Mutating a nanobody against a Luteimonas DUF6968 family protein

The target was a DUF6968 family protein from an unclassified Luteimonas, or possibly one domain of it.

Target sequence: MDEDLPPIPDHDTPTIAERELVLREGEREQAVRVAFGTPRRDVPVADGGHDWRCPLRIVIGGDEIRRQGLGIDSWQALQVAFAIAREELATLAARPGAELRVLGVVLDPAHPELPHRPGPPWIP

Starting nanobody, numbered sequentially rather than by an antibody scheme: EVQLVESGGGLVQPGGSLRLSCTTSTSLFLISVMGWYRQAPGKQRELVASIRNFGVTYYADSMKGRFTISRDNARNTVFLEMNNLTTEDTAVYYCNAKMPGYGNSLISYWGQGTQVTVSS

This is the structural model for those sequences.
Amino acid sequence: MDEDLPPIPDHDTPTIAERELVLREGEREQAVRVAFGTPRRDVPVADGGHDWRCPLRIVIGGDEIRRQGLGIDSWQALQVAFAIAREELATLAARPGAELRVLGVVLDPAHPELPHRPGPPWIP
Amino acid sequence: EVQLVESGGGLVQPGGSLRLSCTTSTSLFLISVMGWYRQAPGKQRELVASIRNFGVTYYADSMKGRFTISRDNARNTVFLEMNNLTTEDTAVYYCNAKMPGYGNSLISYWGQGTQVTVSS
């Protein structure tokens, strides 16, 4: 792997967005946390400039997975990081007998970003 | 299962042109830097061109001016237009999708390759 990305310094990934979920597989339940870090312009490119990346951490029952989204700006890096997070959550939900839940609601694996709060809607 | 499907190779005379195509899934296309590599007999695989998901391109120096990489986001397809071909362009051409993996790793996915032969 001669093409690894440079590491992100340990002190420099404050969380800007997060979601807590529960992964249920039969009787086993594991906490899942998805956290996005501040996008950073530190990915070297061939012309001598830098692209952006958005750090992504996923913690499943104490085990941490680190990913990152790449983009030409912070907007695109975030978009790619969300796409990666969706794919990771879809993979968890695809395990035999698995469910992902947020606030007690089972998520649709095709749209794991769209939970709703049970009960009446907010009224102004 | 990642699949990259190349097409458009074949036999062409010197001075001729070919257009290669590579199609993949929507999610891989969104996440990845797409590119073309080639491998001639007895040579190492070399980068020809790459294109990022917003259309910024890179070309190896020897390819500039003759080859054009482009993408069609609606069809999840990347193209390589090759002009003024010479016998030295004879090679198997491979589509590549490169994305960040776990940690700081980069992952490459490769097509099966399409043969381009430039011969009289």

Nothing was measured: all structures and effects on binding are computed predictions.

Round 1. The S105R/L106T variant, modelled with the target, was seemingly a far weaker binder than the starting design. In CDR3, Leu106 had rested against Glu3 and Leu5 of the target's N-terminal loop, while Ser105 only grazed Asp4. The variant had no reliable placement, so its contacts were unknown. The shorter threonine may have covered Leu5 poorly, although the arginine could also have been responsible.

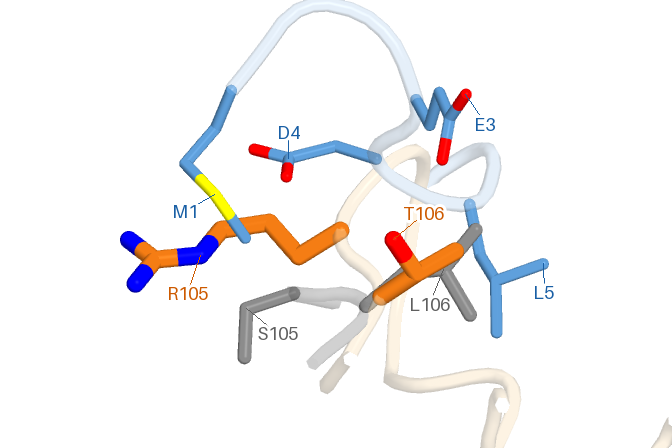
S105R/L106T overlaid on the earlier pose near target Glu3, Asp4 and Leu5, with old side chains gray, new ones orange and target residues blue. Only one of the repeated predictions is pictured each time, with dashes for its possible hydrogen bonds; the text goes by what most predictions agree on, which may be fewer bonds.

Round 2. The binder bearing I31F/N53L/Y102S/I107N was predicted to stick far worse than the best design so far, still the starting one. Ile31 in CDR1 had lain against the target's helical Val80 and Ile84, and Tyr102 in CDR3 had covered Ile65 and Arg67 while hydrogen bonding to Glu88. Asn53 and Ile107 had made little or no contact. No dependable complex emerged, perhaps because phenylalanine crowded the helix or serine left Ile65 bare.

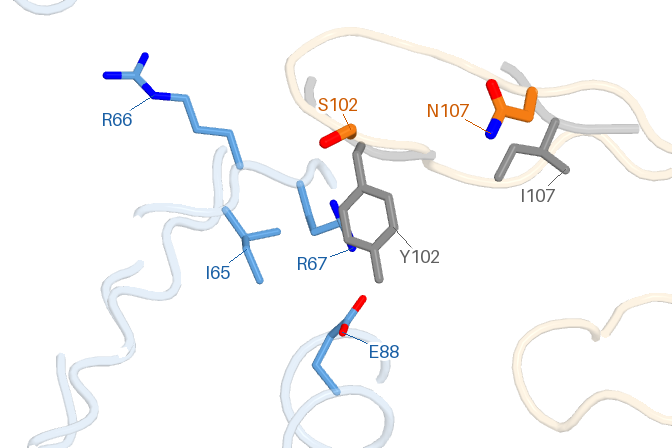
Y102S and I107N with target Ile65, Arg66, Arg67 and Glu88.

Round 3. Relative to the best design so far, F54P/Y58L/G101A/S105G probably bound far worse, according to the prediction. In CDR2, Phe54 had met the target's Ile72 and Gln76, and Tyr58 its Ala46. The backbone of CDR3's Gly101 had hydrogen bonded to target Arg67. Removing two aromatic rings while altering backbone flexibility at three positions offered several possible causes, which the uncertain pose could not separate.

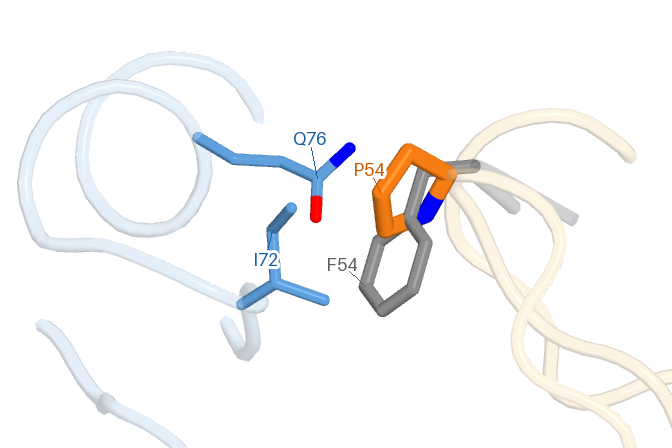
F54P superimposed on the earlier pose beside target Ile72 and Gln76.

Round 4. One would expect the F54Y/G101Y variant to bind far more weakly than the best design so far. Its position on the target was unresolved. The first mutation only added a hydroxyl, whereas the second put a large ring where the binder's backbone had approached target Arg67. Crowding at position 101 was therefore the likelier explanation, though it was not tested alone.

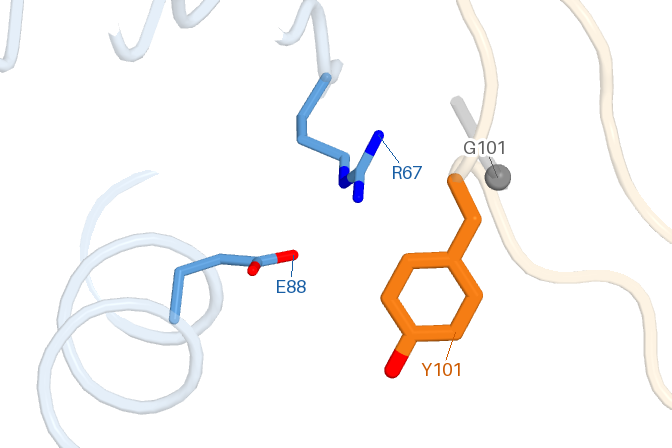
G101Y with target Arg67 and Glu88.

Round 5. Modelled with the target, N53L/G101K was seemingly a far weaker binder than the best design so far, and it found no convincing pose. Asn53 had only brushed the target's Gln76 and Val80, so little direct contact was at stake there. Lysine at 101 would bring bulk and positive charge toward target Arg67. Alanine, tyrosine and lysine had now all accompanied losses, suggesting that this position needed glycine's small size or flexibility.

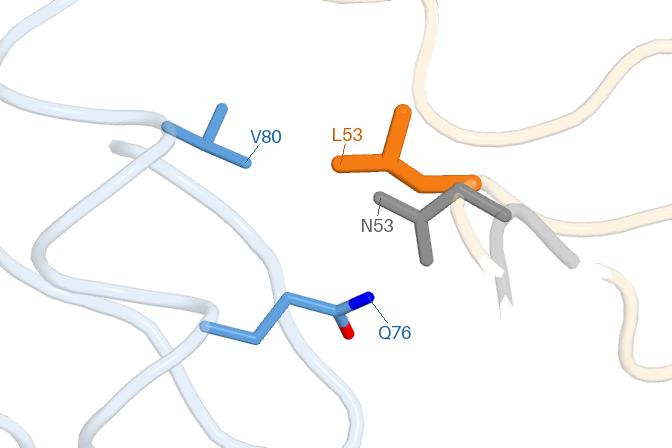
N53L with target Gln76 and Val80.

Round 6. The binder bearing N53D/N104R was predicted to hold the target far less well than the best design so far. Asn104 in CDR3 had paired its backbone with that of target Leu5 and nestled against Leu5 and Pro7. A long, charged arginine may not have fitted there, but without a trustworthy complex the new aspartate could not be cleared either.

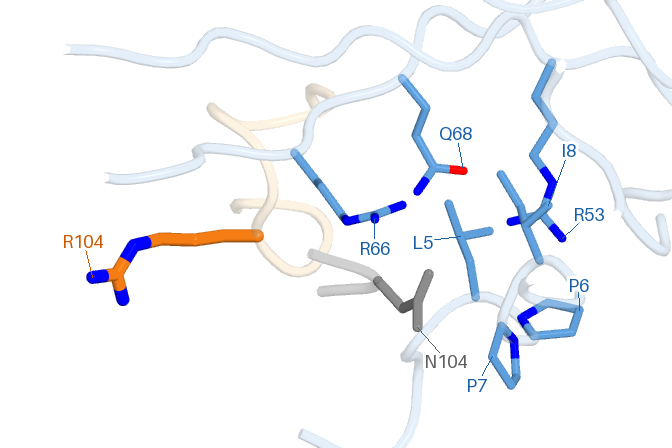
N104R placed on the earlier pose among target Leu5, Pro7, Arg53 and Gln68.

Round 7. Compared with the best design so far, I31Y/F54L/Y58R/N104R was computed to bind far worse, again without a credible pose. It changed the binder residues facing the target's Val80 and Ile84, Ile72 and Gln76, and Ala46. It also repeated Arg104 with different partners, which added to the suspicion that arginine suited the site beside target Leu5 poorly.

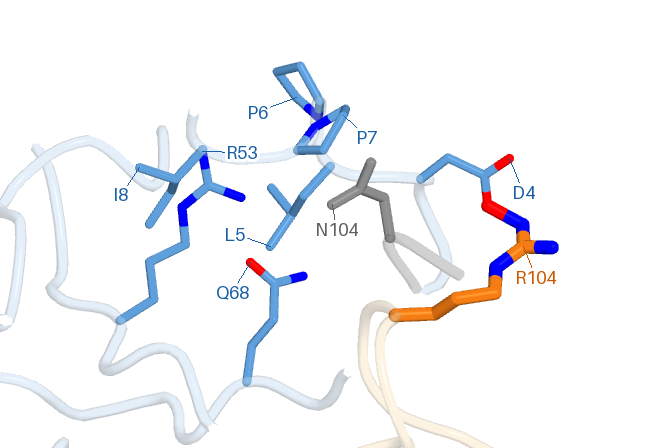
N104R with target Leu5, Pro7, Arg53 and Gln68.

Round 8. One would expect the L30F/P100N variant to bind more tightly than the best design so far, and it took over that role. Leu30 in CDR1 had reached only Ala83 on the target helix, whereas Phe30 spanned Ala83, Ile84 and Glu87. Neighbouring Phe29 also settled onto Gln79, Val80 and Ala83. In CDR3, Asn100 gave up proline's contacts with target Arg67 and Leu70 but hydrogen bonded to the Gln68 backbone. Binder Ile31 lost Ile84, and Asn104 lost Pro7. Broader aromatic coverage of the helix plausibly outweighed these losses, although neither mutation was isolated.

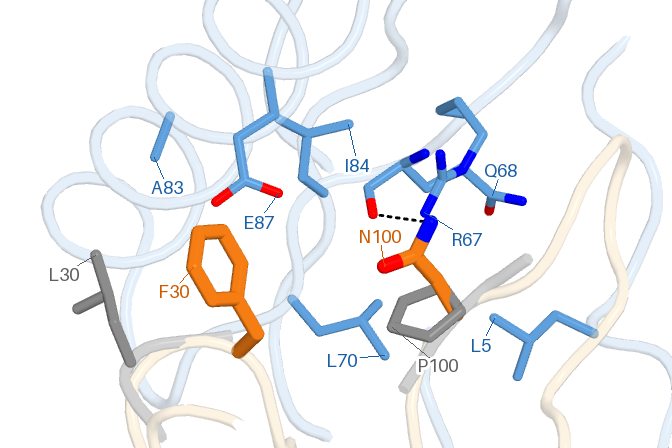
L30F/P100N with target Arg67, Gln68, Leu70, Ala83, Ile84 and Glu87.

Round 9. In the model, N53G/Y58L/N100Y/S105K was seemingly a far weaker binder than the best design so far, now the L30F/P100N design. In that parent, Asn53 had hydrogen bonded to target Gln76, Tyr58 had touched Ala46 and Asp47, and Asn100 had bonded to Gln68. The variant could not be placed reliably. Losing those polar side chains, or forcing tyrosine against the target strand, may have been the cause.

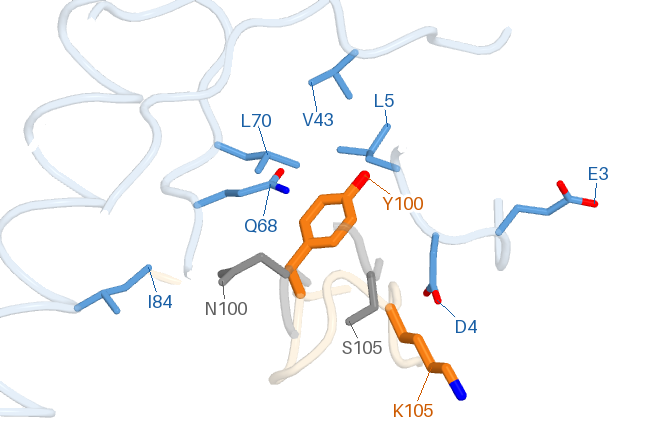
N100Y and S105K with target Glu3, Asp4, Gln68 and Leu70.

Round 10. The binder bearing F30L/S32Y/N53G/N100S was predicted to stick worse than the best design so far. Leu30, Tyr32 and Gly53 made no lasting contact, where their predecessors had met the target helix, Leu70 and Gln76, respectively. Binder Phe29 also left the helix. Ser100 kept the bond to target Gln68 and added Arg67 and Leu70, while binder Leu28, Ile31 and Phe54 picked up helix contacts. These gains apparently could not replace the two CDR1 phenylalanines' packing and the other lost contacts.

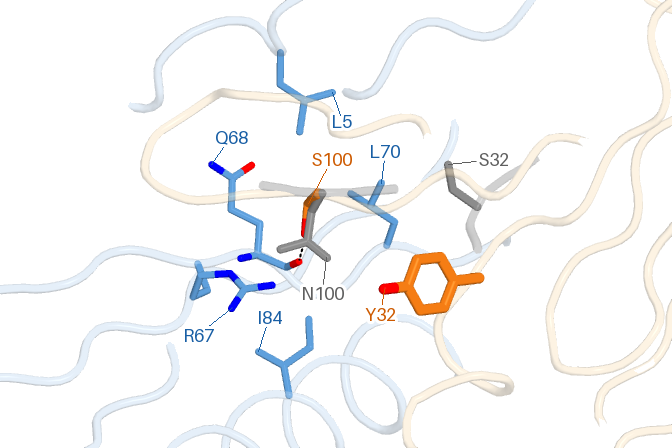
N100S and S32Y with target Arg67, Gln68, Leu70 and Ile84.

Round 11. Relative to the best design so far, S32W/Y58N probably bound better by the model's reckoning, and both mutations were kept. Ser32 in CDR1 had touched only target Leu70. Trp32 stretched across Val43, Val45, Asp51 and Leu70 and hydrogen bonded to Asp51. Tryptophan offers a broad nonpolar face with a donor NH, which suits hydrophobic strand residues beside a carboxylate. It was the likelier source of the gain, since Asn58 scarcely reached target Ala46 and the binder's Ile107 and Ser108 lost contacts with Asp2 and Met1.

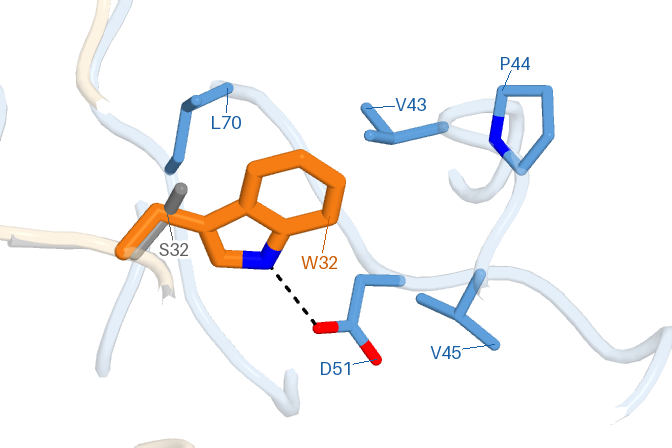
S32W with target Val43, Val45, Asp51 and Leu70.

Round 12. One would expect N58R/N100G/Y102M/G103R to bind far more weakly than the best design so far, which now carried Trp32. Gly103 in CDR3 had formed a backbone-to-backbone hydrogen bond with target Arg66 and another bond to Gln68. Arginine there could have crowded the strand and been repelled by its arginines. With no settled pose, however, the loss of Asn100 and Tyr102 from the same strand remained a possible cause too.

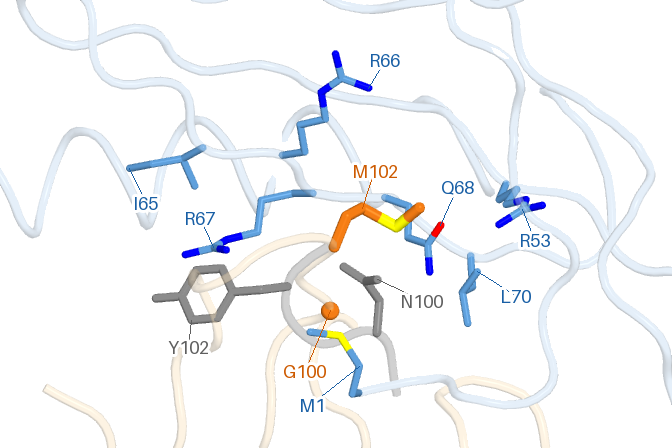
Y102M and N100G with target Ile65, Arg67, Gln68 and Leu70.

Round 13. The modelled W32F/R52D variant was seemingly a far weaker binder than the best design so far, with no dependable pose. Both original residues had engaged target Asp51, Trp32 through a hydrogen bond and CDR2's Arg52 through a salt bridge, and both had touched Val45. Phenylalanine lacks the donor and aspartate reverses the charge, so Asp51 probably lost both partners and faced a repelling neighbour.

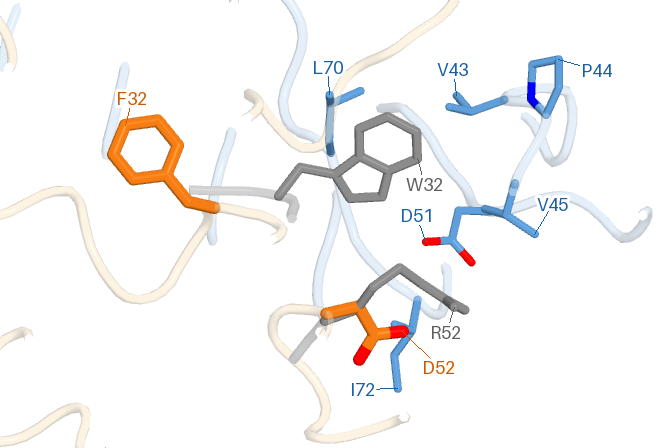
W32F/R52D overlaid on the earlier pose near target Val43, Val45, Asp51 and Leu70.

Round 14. The binder bearing S27A/N53K/N100P/Y102E was predicted to stick better than the best design so far, and all four mutations were carried forward. Position 27 stayed clear of the target, and Lys53 leaned on Gln76 as asparagine had. The restored Pro100 kept target Leu70 but lost Gln68, while Glu102 kept Ile65 but lost Arg67. Binder Asn104 regained Pro7. These contacts did not readily explain the gain. Proline may have stiffened CDR3, and glutamate may have complemented the arginine-rich strand, though no salt bridge appeared.

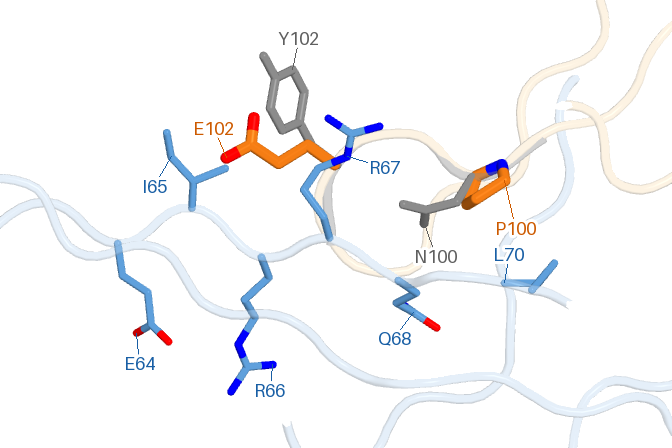
N100P and Y102E with target Ile65, Arg66, Arg67, Gln68 and Leu70.

Round 15. Against the newly updated best design so far, N104I/L106P was computed to bind far worse and gave no reliable complex. The backbones of Asn104 and Leu106 had paired with those of target Leu5 and Glu3, and Asn104 had also hydrogen bonded to Gln68. Isoleucine has no polar side-chain group and proline no backbone NH, so either might have loosened the hold on the N-terminal loop.

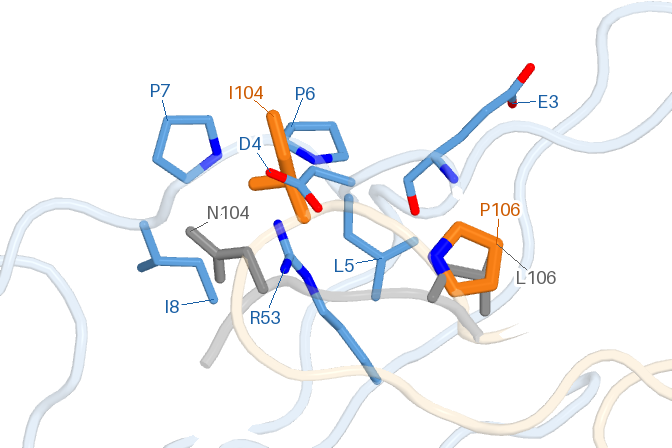
N104I/L106P superimposed on the earlier pose beside target Glu3, Leu5 and Pro7.

Round 16. One would expect the S105W/L106N variant to bind far more weakly than the best design so far. Its pose was uncertain. Tryptophan added bulk where serine had skimmed target Asp4, and asparagine put a polar group where leucine had covered Glu3 and Leu5. All three replacements of Leu106 had accompanied large losses, consistent with a need for its nonpolar reach, though each came with another mutation.

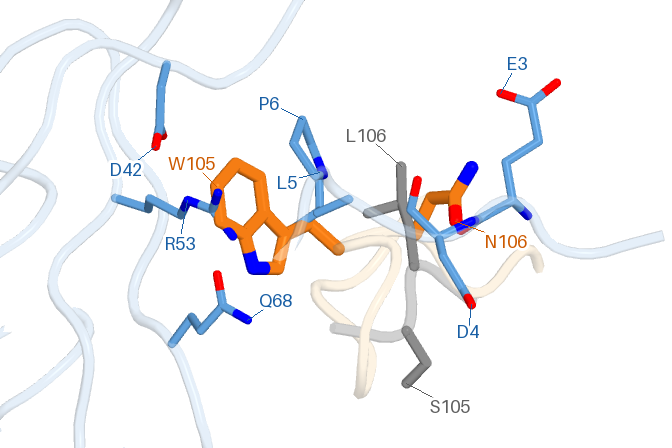
S105W/L106N placed on the earlier pose near target Glu3, Asp4 and Leu5.

Round 17. Modelled with the target, I107P/S108Y was seemingly a far weaker binder than the best design so far and could not be positioned with confidence. In CDR3, Ile107 had only just reached target Asp2, to which the Ser108 backbone hydrogen bonded. Proline's rigidity or tyrosine's bulk may have distorted the backbone running alongside the target's N-terminus.

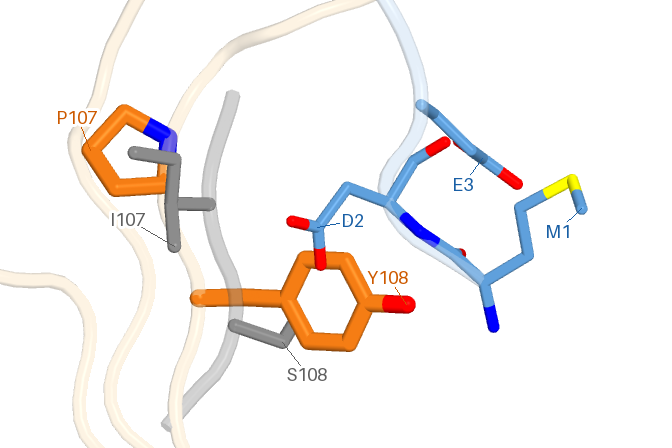
I107P/S108Y overlaid on the earlier pose beside target Met1, Asp2 and Glu3.

The best design overall came from round 14 and differed from the start by S27A/L30F/S32W/N53K/Y58N/Y102E. It was predicted to bind far better than the starting nanobody, with a confidently modelled interface.

Final sequence: EVQLVESGGGLVQPGGSLRLSCTTSTALFFIWVMGWYRQAPGKQRELVASIRKFGVTNYADSMKGRFTISRDNARNTVFLEMNNLTTEDTAVYYCNAKMPGEGNSLISYWGQGTQVTVSS

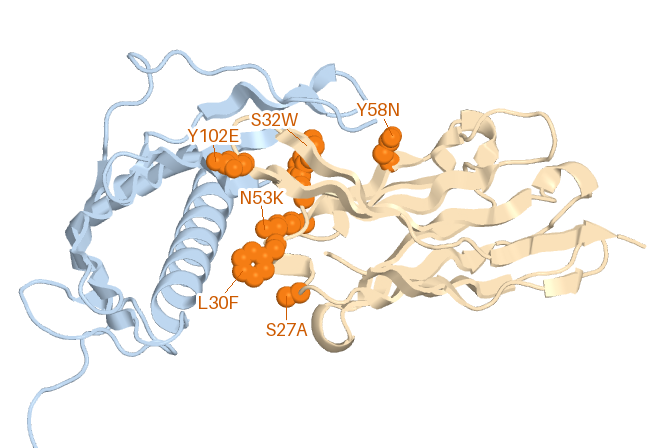
The final complex, with the target pale blue, the binder pale orange and side chains that differ from the start as orange spheres.

The predictions favored aromatic side chains in CDR1: Phe29 and Phe30 over the target helix from Gln79 to Glu87, and Trp32 over Val43 and Leu70. Target Asp51 was best served by a donor and a positive charge, supplied by Trp32 and Arg52, while binder Lys53 rested against Gln76.

In CDR3, they favored keeping the backbone close to the target, with Gly101 and Gly103 bonding to the strand from Arg66 to Gln68, Pro100 on Leu70 and Glu102 on Ile65. Compact, polar Asn104, nonpolar Leu106 and the Ser108 backbone held the target's N-terminal loop. The changes to avoid appeared to be side chains on either glycine, a negative charge facing Asp51, and replacements from positions 104 to 108, especially bulky residues or proline. Because mutations always came in groups, these preferences for individual positions remain inferences.